The target, an addiction module antidote protein of the HigA family from Pseudomonadota, has this sequence: MMHNPPHPGELLRDEVIGALDLSVTEAASRLAMSRVALSRVLNGKAGISPDLAVRLEQAGASTARAWLAMQANYDLWCAMQHKQPPVRRLQDATDETGTADAYGHA

The starting binder is a nanobody (VHH) with this sequence: QVQLVQSGGGLVQAGGSLRLSCAASVRILSINPMGWYRQAPGKQRELVADILFASYTNYADSGKGRFTISRDNAKNTVYLQMNRLKPEDTAVYYCHADLGARRGGEAWGQGTQVTVSS

Here is the predicted structure of the unmutated complex.
Amino acid sequence: MMHNPPHPGELLRDEVIGALDLSVTEAASRLAMSRVALSRVLNGKAGISPDLAVRLEQAGASTARAWLAMQANYDLWCAMQHKQPPVRRLQDATDETGTADAYGHA
Amino acid sequence: QVQLVQSGGGLVQAGGSLRLSCAASVRILSINPMGWYRQAPGKQRELVADILFASYTNYADSGKGRFTISRDNAKNTVYLQMNRLKPEDTAVYYCHADLGARRGGEAWGQGTQVTVSS
């Protein structure tokens, strides 16, 4: 998994909309969404929804799966940066290797 | 119809390096994923690395830290630099592009054999 991945809205802003020299207003119109909703995505205040990912593919901007994968990578990275409460294993450590305890912070 | 033409494979000793190249017959926008898969005998084809835009990269754990994917948009070419090669890296390597349904879906290269001797 990519280290410190960018928010996918930044890539949409810079590598698609900016590269095409489109205004946010025009891009939002073509994507059938409000300017405010698109602006939130471009500024990292909202994620790329499955609906938006499908529209991006239909509009010729990559594939829906690529956008959703980038969003998942970002979300997972952010979750890994948070301190989580203590969790217990869901499965007992009874396997013959016994090594599960040796890797408790992987 | 997009054609992906590969080059750069071959036989190399363990610890050595190879660079794979994959050129597209037409311009593939940097916004579409391109990458490399590999298939060893008796195994399923697996992702090695992919790239989106200039530098949004993903690597399989098996090659992480040893393999580097890159692209040159002016040449419509994607590269896989493979360093510190191991015998278990022996496989046929396939270039891949995901063009979305609007552009015909996925395209695959012809395959390039990489053989790493011990």

The site on the target combines helical residues (L11, E15, V16, E57, R65, A66, W67, M70 and N73) with loop residues near the N-terminus (M2, P5 and P6) and from G60 to T63. Numbering is sequential along each chain and follows no antibody scheme. Nothing here has been tested at the bench, so all structures and effects on binding are computed.

In the starting complex, the binder's CDR1 meets target A61 and S62, its CDR2 covers the surface around target L11 and M70, and its CDR3 reaches target E57, Q58 and T63. Each candidate carries mutations in the binder and is compared with the parent, the best design up to that point.

T57F+R102Y is predicted to be damaging. In the parent, binder T57 in CDR2 only grazes target M2, while R102 in CDR3 donates a hydrogen bond to the backbone of target Q58. With aromatic rings at both positions, the binder cannot be placed reliably on the target, so there are no new contacts to explain the loss. The starting design remains the parent.

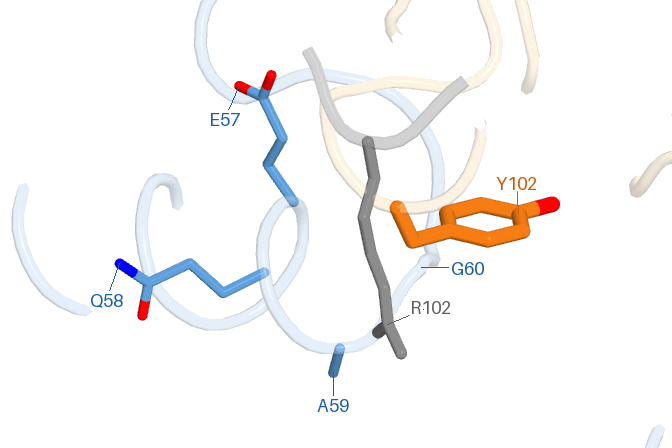
R102Y beside target E57, Q58, A59 and G60, with the old side chain in gray, the new one in orange and target residues in blue. In every panel, a dashed line is a polar contact in that particular model; the text goes by what most predictions agree on, which may be fewer bonds.

I31N+A101S is predicted to be advantageous. In CDR1, N31 gives up the isoleucine's contact with target A61 but keeps the backbone hydrogen bond to target S62. In CDR3, S101 likewise keeps its backbone bond to target E57. Elsewhere, binder D98 gains a hydrogen bond to target T63 and binder L52 reaches target A66, while R102 loses its bond to Q58. Small polar side chains may suit this polar part of the site, although the two effects cannot be separated. Both mutations enter the parent.

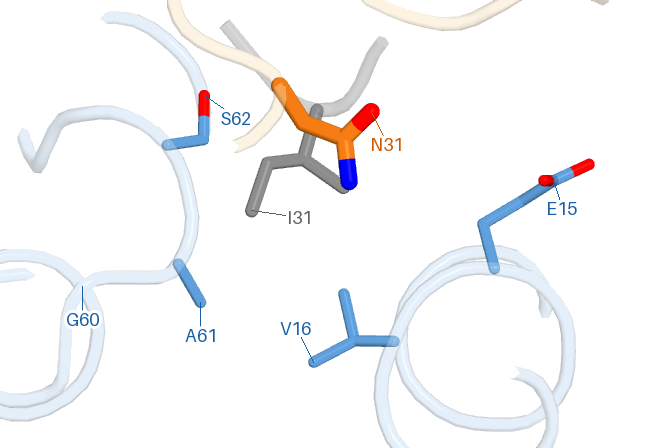
I31N near target G60, A61 and S62.

For D98Y+S101N, the predicted effect is severely damaging. The mutations replace the two CDR3 residues that hydrogen bond to target T63 and E57, and no dependable pose emerges. Both new side chains are larger, and tyrosine also removes a negative charge, so crowding or lost polar pairing could be responsible. Neither mutation is kept.

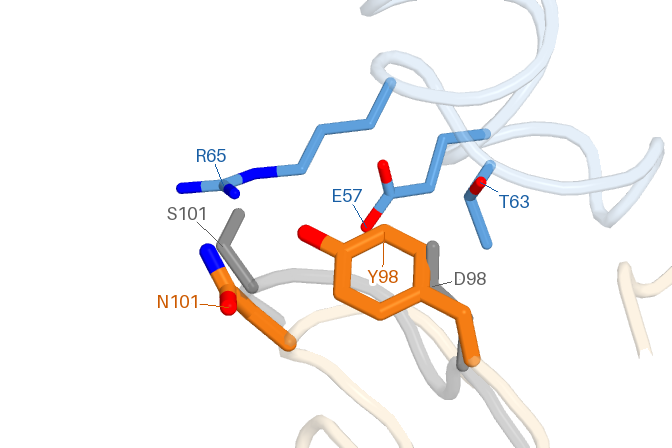
D98Y+S101N with target E57, T63 and R65.

S30G+P33F, in CDR1, is predicted to be damaging. Binder S30 forms a main-chain hydrogen bond with target S62, whereas G30 makes no lasting contact. F33 rests on target A66, as the proline does. Binder N31 gains bonds to the backbone of target G60 and S62, but D98 loses its hold on T63 and L52 leaves A66. Adding a glycine and removing a proline could both loosen the loop. The parent is unchanged.

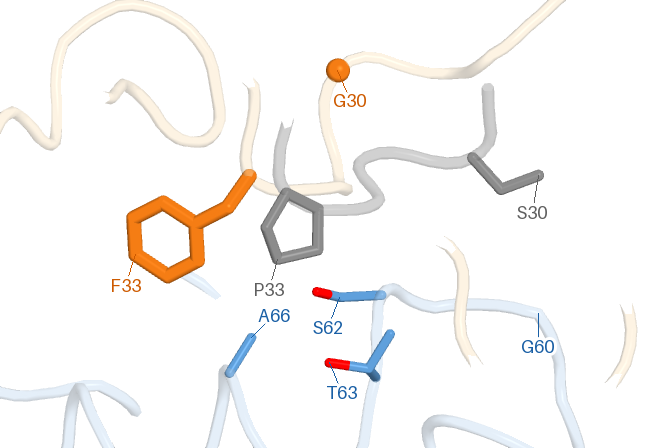
S30G+P33F with target G60, S62, T63 and A66.

The candidate F53Y+R102S is predicted to be damaging. Binder F53, in CDR2, sits among target L11, E15, V16, W67 and M70, a largely nonpolar patch. Y53 retains E15 and V16 and reaches S62, but leaves L11, W67 and M70, perhaps because its hydroxyl is costly to bury there. Position 102 is only marginally in touch with the target as either arginine or serine. The pair is discarded.

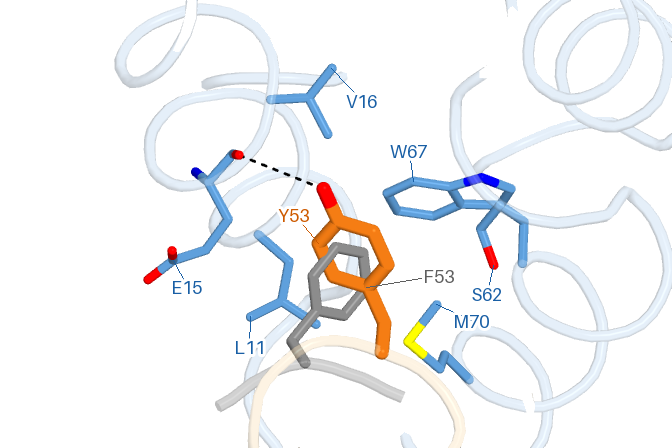
F53Y among target L11, E15, V16, S62, W67 and M70.

With S55F+Y56V in CDR2, the prediction is a damaging change. Binder Y56 lays its ring against target M2, P6, L11 and M70 and hydrogen bonds to N73, which V56 merely brushes. F55 takes over M2, P6 and M70, whereas the serine lightly touches L11 and E15. The pose shifts, drawing binder L52 off target A66 and M70 and binder F53 off E15, despite new contacts near A66 and G60. A ring one position earlier appears not to substitute for the tyrosine, and the parent stands.

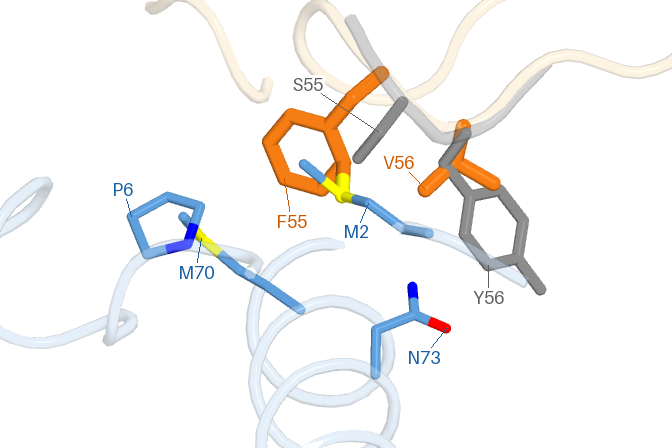
S55F+Y56V with target M2, P6, M70 and N73, the old binder superimposed on the new pose.

R102S alone is predicted to be tolerated, with essentially no change. The arginine skims target E57 and Q58, and the serine skims only E57, so the long, charged side chain seems to contribute little. Because the parent is the same, this result points to F53Y as the likely source of the damage in F53Y+R102S. The parent keeps R102.

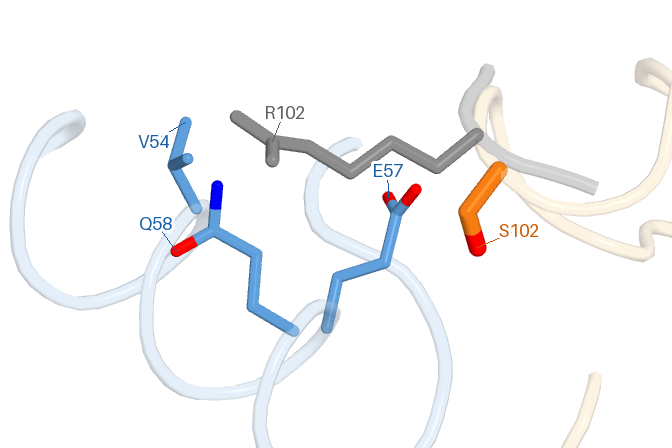
R102S near target V54, E57 and Q58.

N31I+N32Y, which restores the original residue at position 31 of CDR1, is predicted to be damaging. I31 keeps the hydrogen bond to target S62 and adds one between the main chains. Y32 presses against target S62 and T63, which the asparagine hardly reaches. However, binder D98 loses its bond to T63, and L52 loses A66. The added bulk in CDR1 may come at the expense of neighboring interactions, and neither mutation is retained.

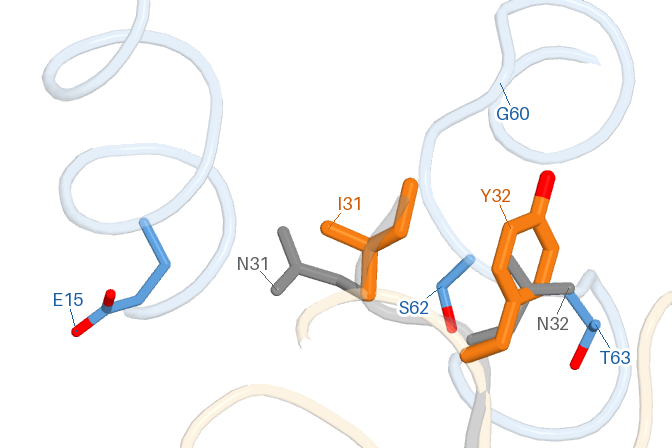
N31I+N32Y with target E15, G60, S62 and T63.

In CDR2, L52I+T57I is predicted to be advantageous. Binder I52 stays against target M70 but gives up the leucine's contact with A66, and binder I57 grazes target M2 just as the threonine does. These contacts do not account for the gain. Isoleucine favors extended backbone conformations and might help support CDR2, but neither mutation is tested alone. This candidate becomes the parent.

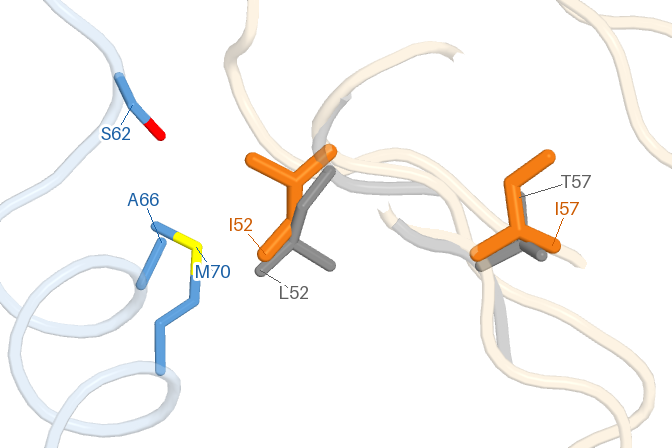
L52I+T57I with target S62, A66 and M70.

N32I+I52L is predicted to be damaging. Leucine at binder position 52 recovers target A66 alongside M70, while I32 largely withdraws from target S62, against which the parent's asparagine now rests. Regaining A66 is therefore not enough. The cost could lie in the reversion or in placing a branched, nonpolar residue beside a polar loop. The parent retains N32 and I52.

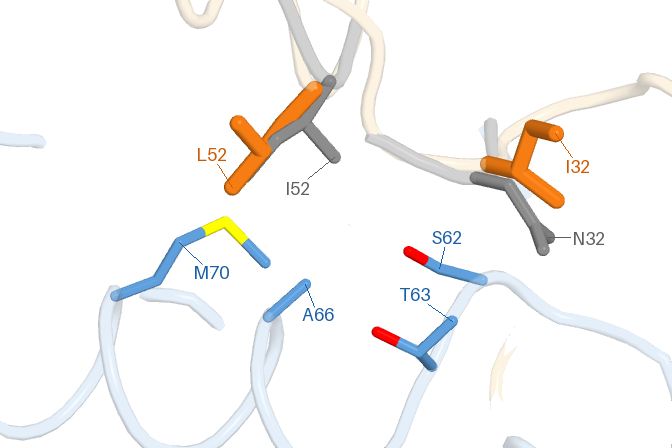
N32I+I52L with target S62, T63, A66 and M70.

P33Y+F53L is predicted to be strongly damaging. Binder P33 sits on target A66, whereas Y33 only brushes S62, T63 and A66. Binder L53 holds target L11, W67 and M70 but loses E15 and V16. Although binder I52 gains contacts with S62 and A66, binder L29 leaves target G60 and D98 loses its bond to T63. Leucine may underfill the nonpolar patch while tyrosine fits poorly in the proline's place. Both are dropped.

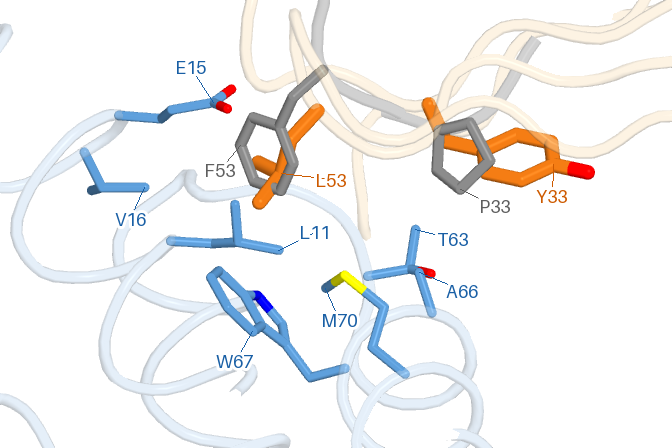
P33Y+F53L with target L11, E15, V16, T63, A66, W67 and M70.

The single mutation D98V is predicted to be severely damaging. Valine still lies against target T63 but cannot form the aspartate's hydrogen bond. Binder S101 also loses a bond to target E57, and new contacts from binder N31 to target A61 and S62 do not compensate. The result isolates position 98 and suggests that it needs the carboxylate, a good hydrogen bond acceptor that also complements nearby target R65. D98 stays.

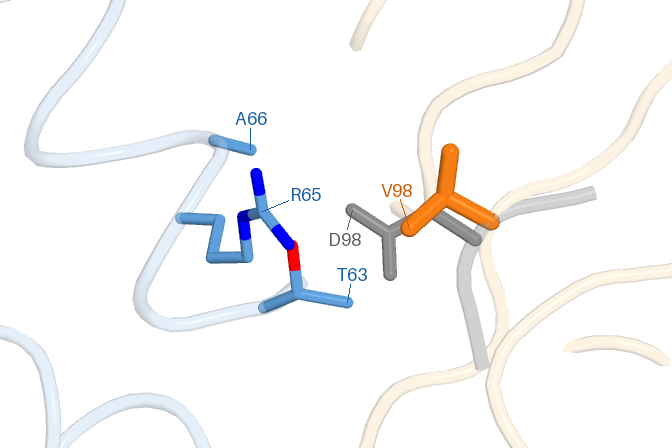
D98V beside target T63, R65 and A66.

For D98H+L99I in CDR3, a damaging effect is predicted. H98 loses the bond to target T63 and scarcely touches it, while position 99 is peripheral to T63 with either side chain. Binder S101 gains hydrogen bonds to the backbone of target A64 and R65, without rescuing the candidate. Histidine is polar but larger and not acidic, so polarity alone seems insufficient at position 98. The parent is unchanged.

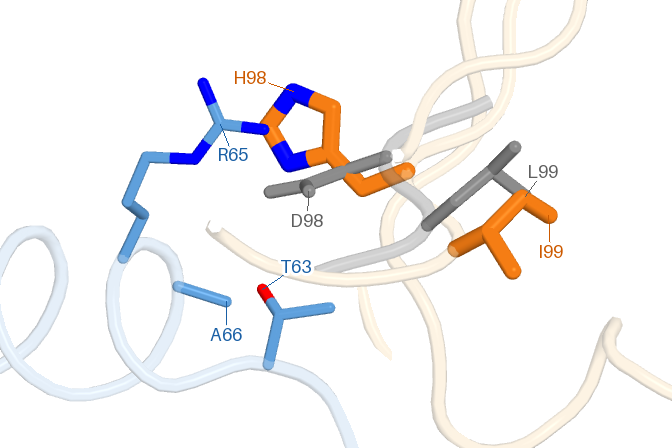
D98H+L99I with target T63, R65 and A66.

F53I+G100N is predicted to be damaging. Binder I53 reaches target L11, E15 and W67 but loses V16 and M70. In CDR3, N100 forms a backbone hydrogen bond to target R65, whereas the glycine only skirts E57 and T63. Binder S101 again bonds to the backbone of A64 and R65, and binder A54 meets target E15. These additions may not offset the incomplete coverage of the nonpolar patch, although losing the flexible glycine could also matter. Neither mutation is adopted.

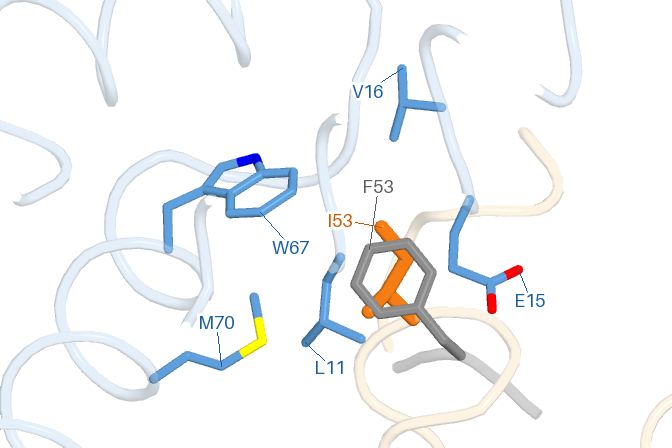
F53I among target L11, E15, V16, W67 and M70.

On the current parent, R102S is predicted to be tolerated, leaving binding about the same. Both side chains make only glancing contact with target E57. Binder S101 loses a hydrogen bond to E57 at no evident cost, which suggests that the same loss explains little of the damage from D98V. R102 remains in place.

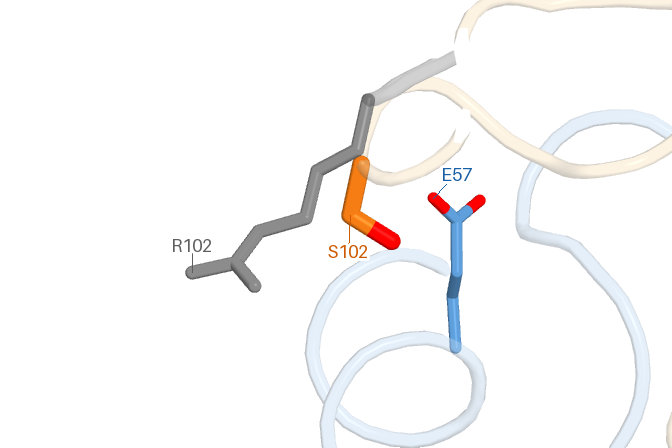
R102S beside target E57.

The predicted effect of F53W+D98N is strongly damaging. Binder W53 keeps target L11, E15, W67 and M70 but not V16. Binder N98, though close to aspartate in shape, loses the hydrogen bond to target T63 and nearly all contact with it. This fits a need for negative charge at position 98, but the larger ring at position 53 may share responsibility. The pair is not carried forward.

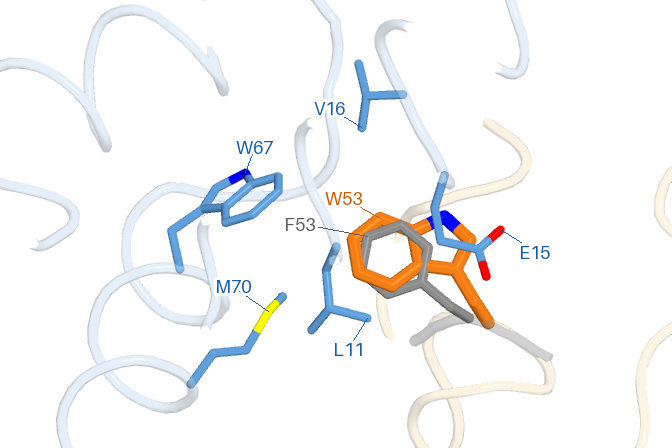
F53W among target L11, E15, V16, W67 and M70.

I28L, in CDR1, is predicted to be advantageous. Neither isoleucine nor leucine makes persistent contact with the target, but binder S30 gains main-chain hydrogen bonds with target G60 and S62. The benefit is probably indirect, with leucine allowing CDR1 to align better against the target loop. The mutation is kept.

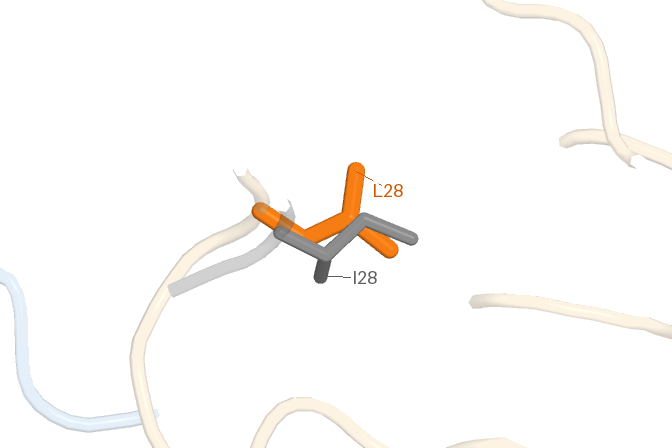
I28L, with no target residue close enough to be drawn.

The best design overall carries I28L+I31N+L52I+T57I+A101S. It is predicted to bind far better than the starting nanobody, and its interface is modelled with confidence.

Its sequence is: QVQLVQSGGGLVQAGGSLRLSCAASVRLLSNNPMGWYRQAPGKQRELVADIIFASYINYADSGKGRFTISRDNAKNTVYLQMNRLKPEDTAVYYCHADLGSRRGGEAWGQGTQVTVSS

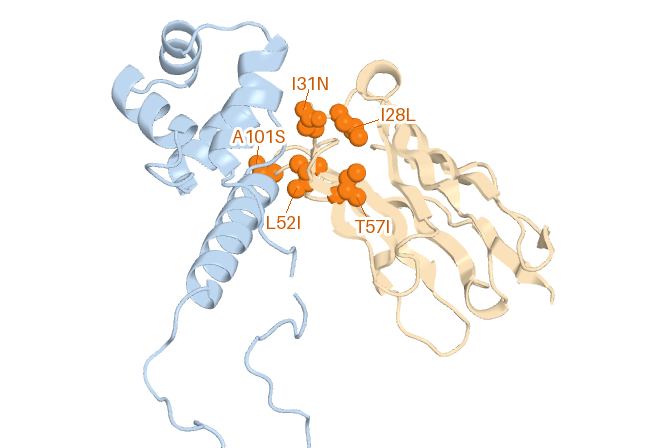
The final complex, with the target in pale blue, the binder in pale orange and side chains that differ from the start as orange spheres.

For this target, the predictions favor a nonpolar CDR2 center flanked by hydrogen bonds. Phenylalanine at binder position 53 spans target L11, E15, V16, W67 and M70, and every replacement covers less of that patch. Binder Y56 supplies a ring for target M2, P6, L11 and M70 and a hydroxyl for N73. Binder I52 adds contact with M70, and S55 hydrogen bonds to E15. In CDR3, the clearest preference is for aspartate at position 98, which in the final model bonds to target T63 and forms a salt bridge with R65. Small residues complete this side, with binder S101 bonding to target E57 and the backbone of binder G105 to R65, while position 102 accepts arginine or serine.

In CDR1, the predictions favor a loop that presents the backbone of binder S30 and N31 to the target's G60 to S62 segment, with L28 apparently supporting it, L29 against G60 and S62, and P33 against T63 and A66. They weigh most directly against losing the acid at position 98. On evidence from paired mutations, they also weigh against replacing F53 or Y56, putting glycine at position 30, and introducing bulky side chains at positions 32 and 33.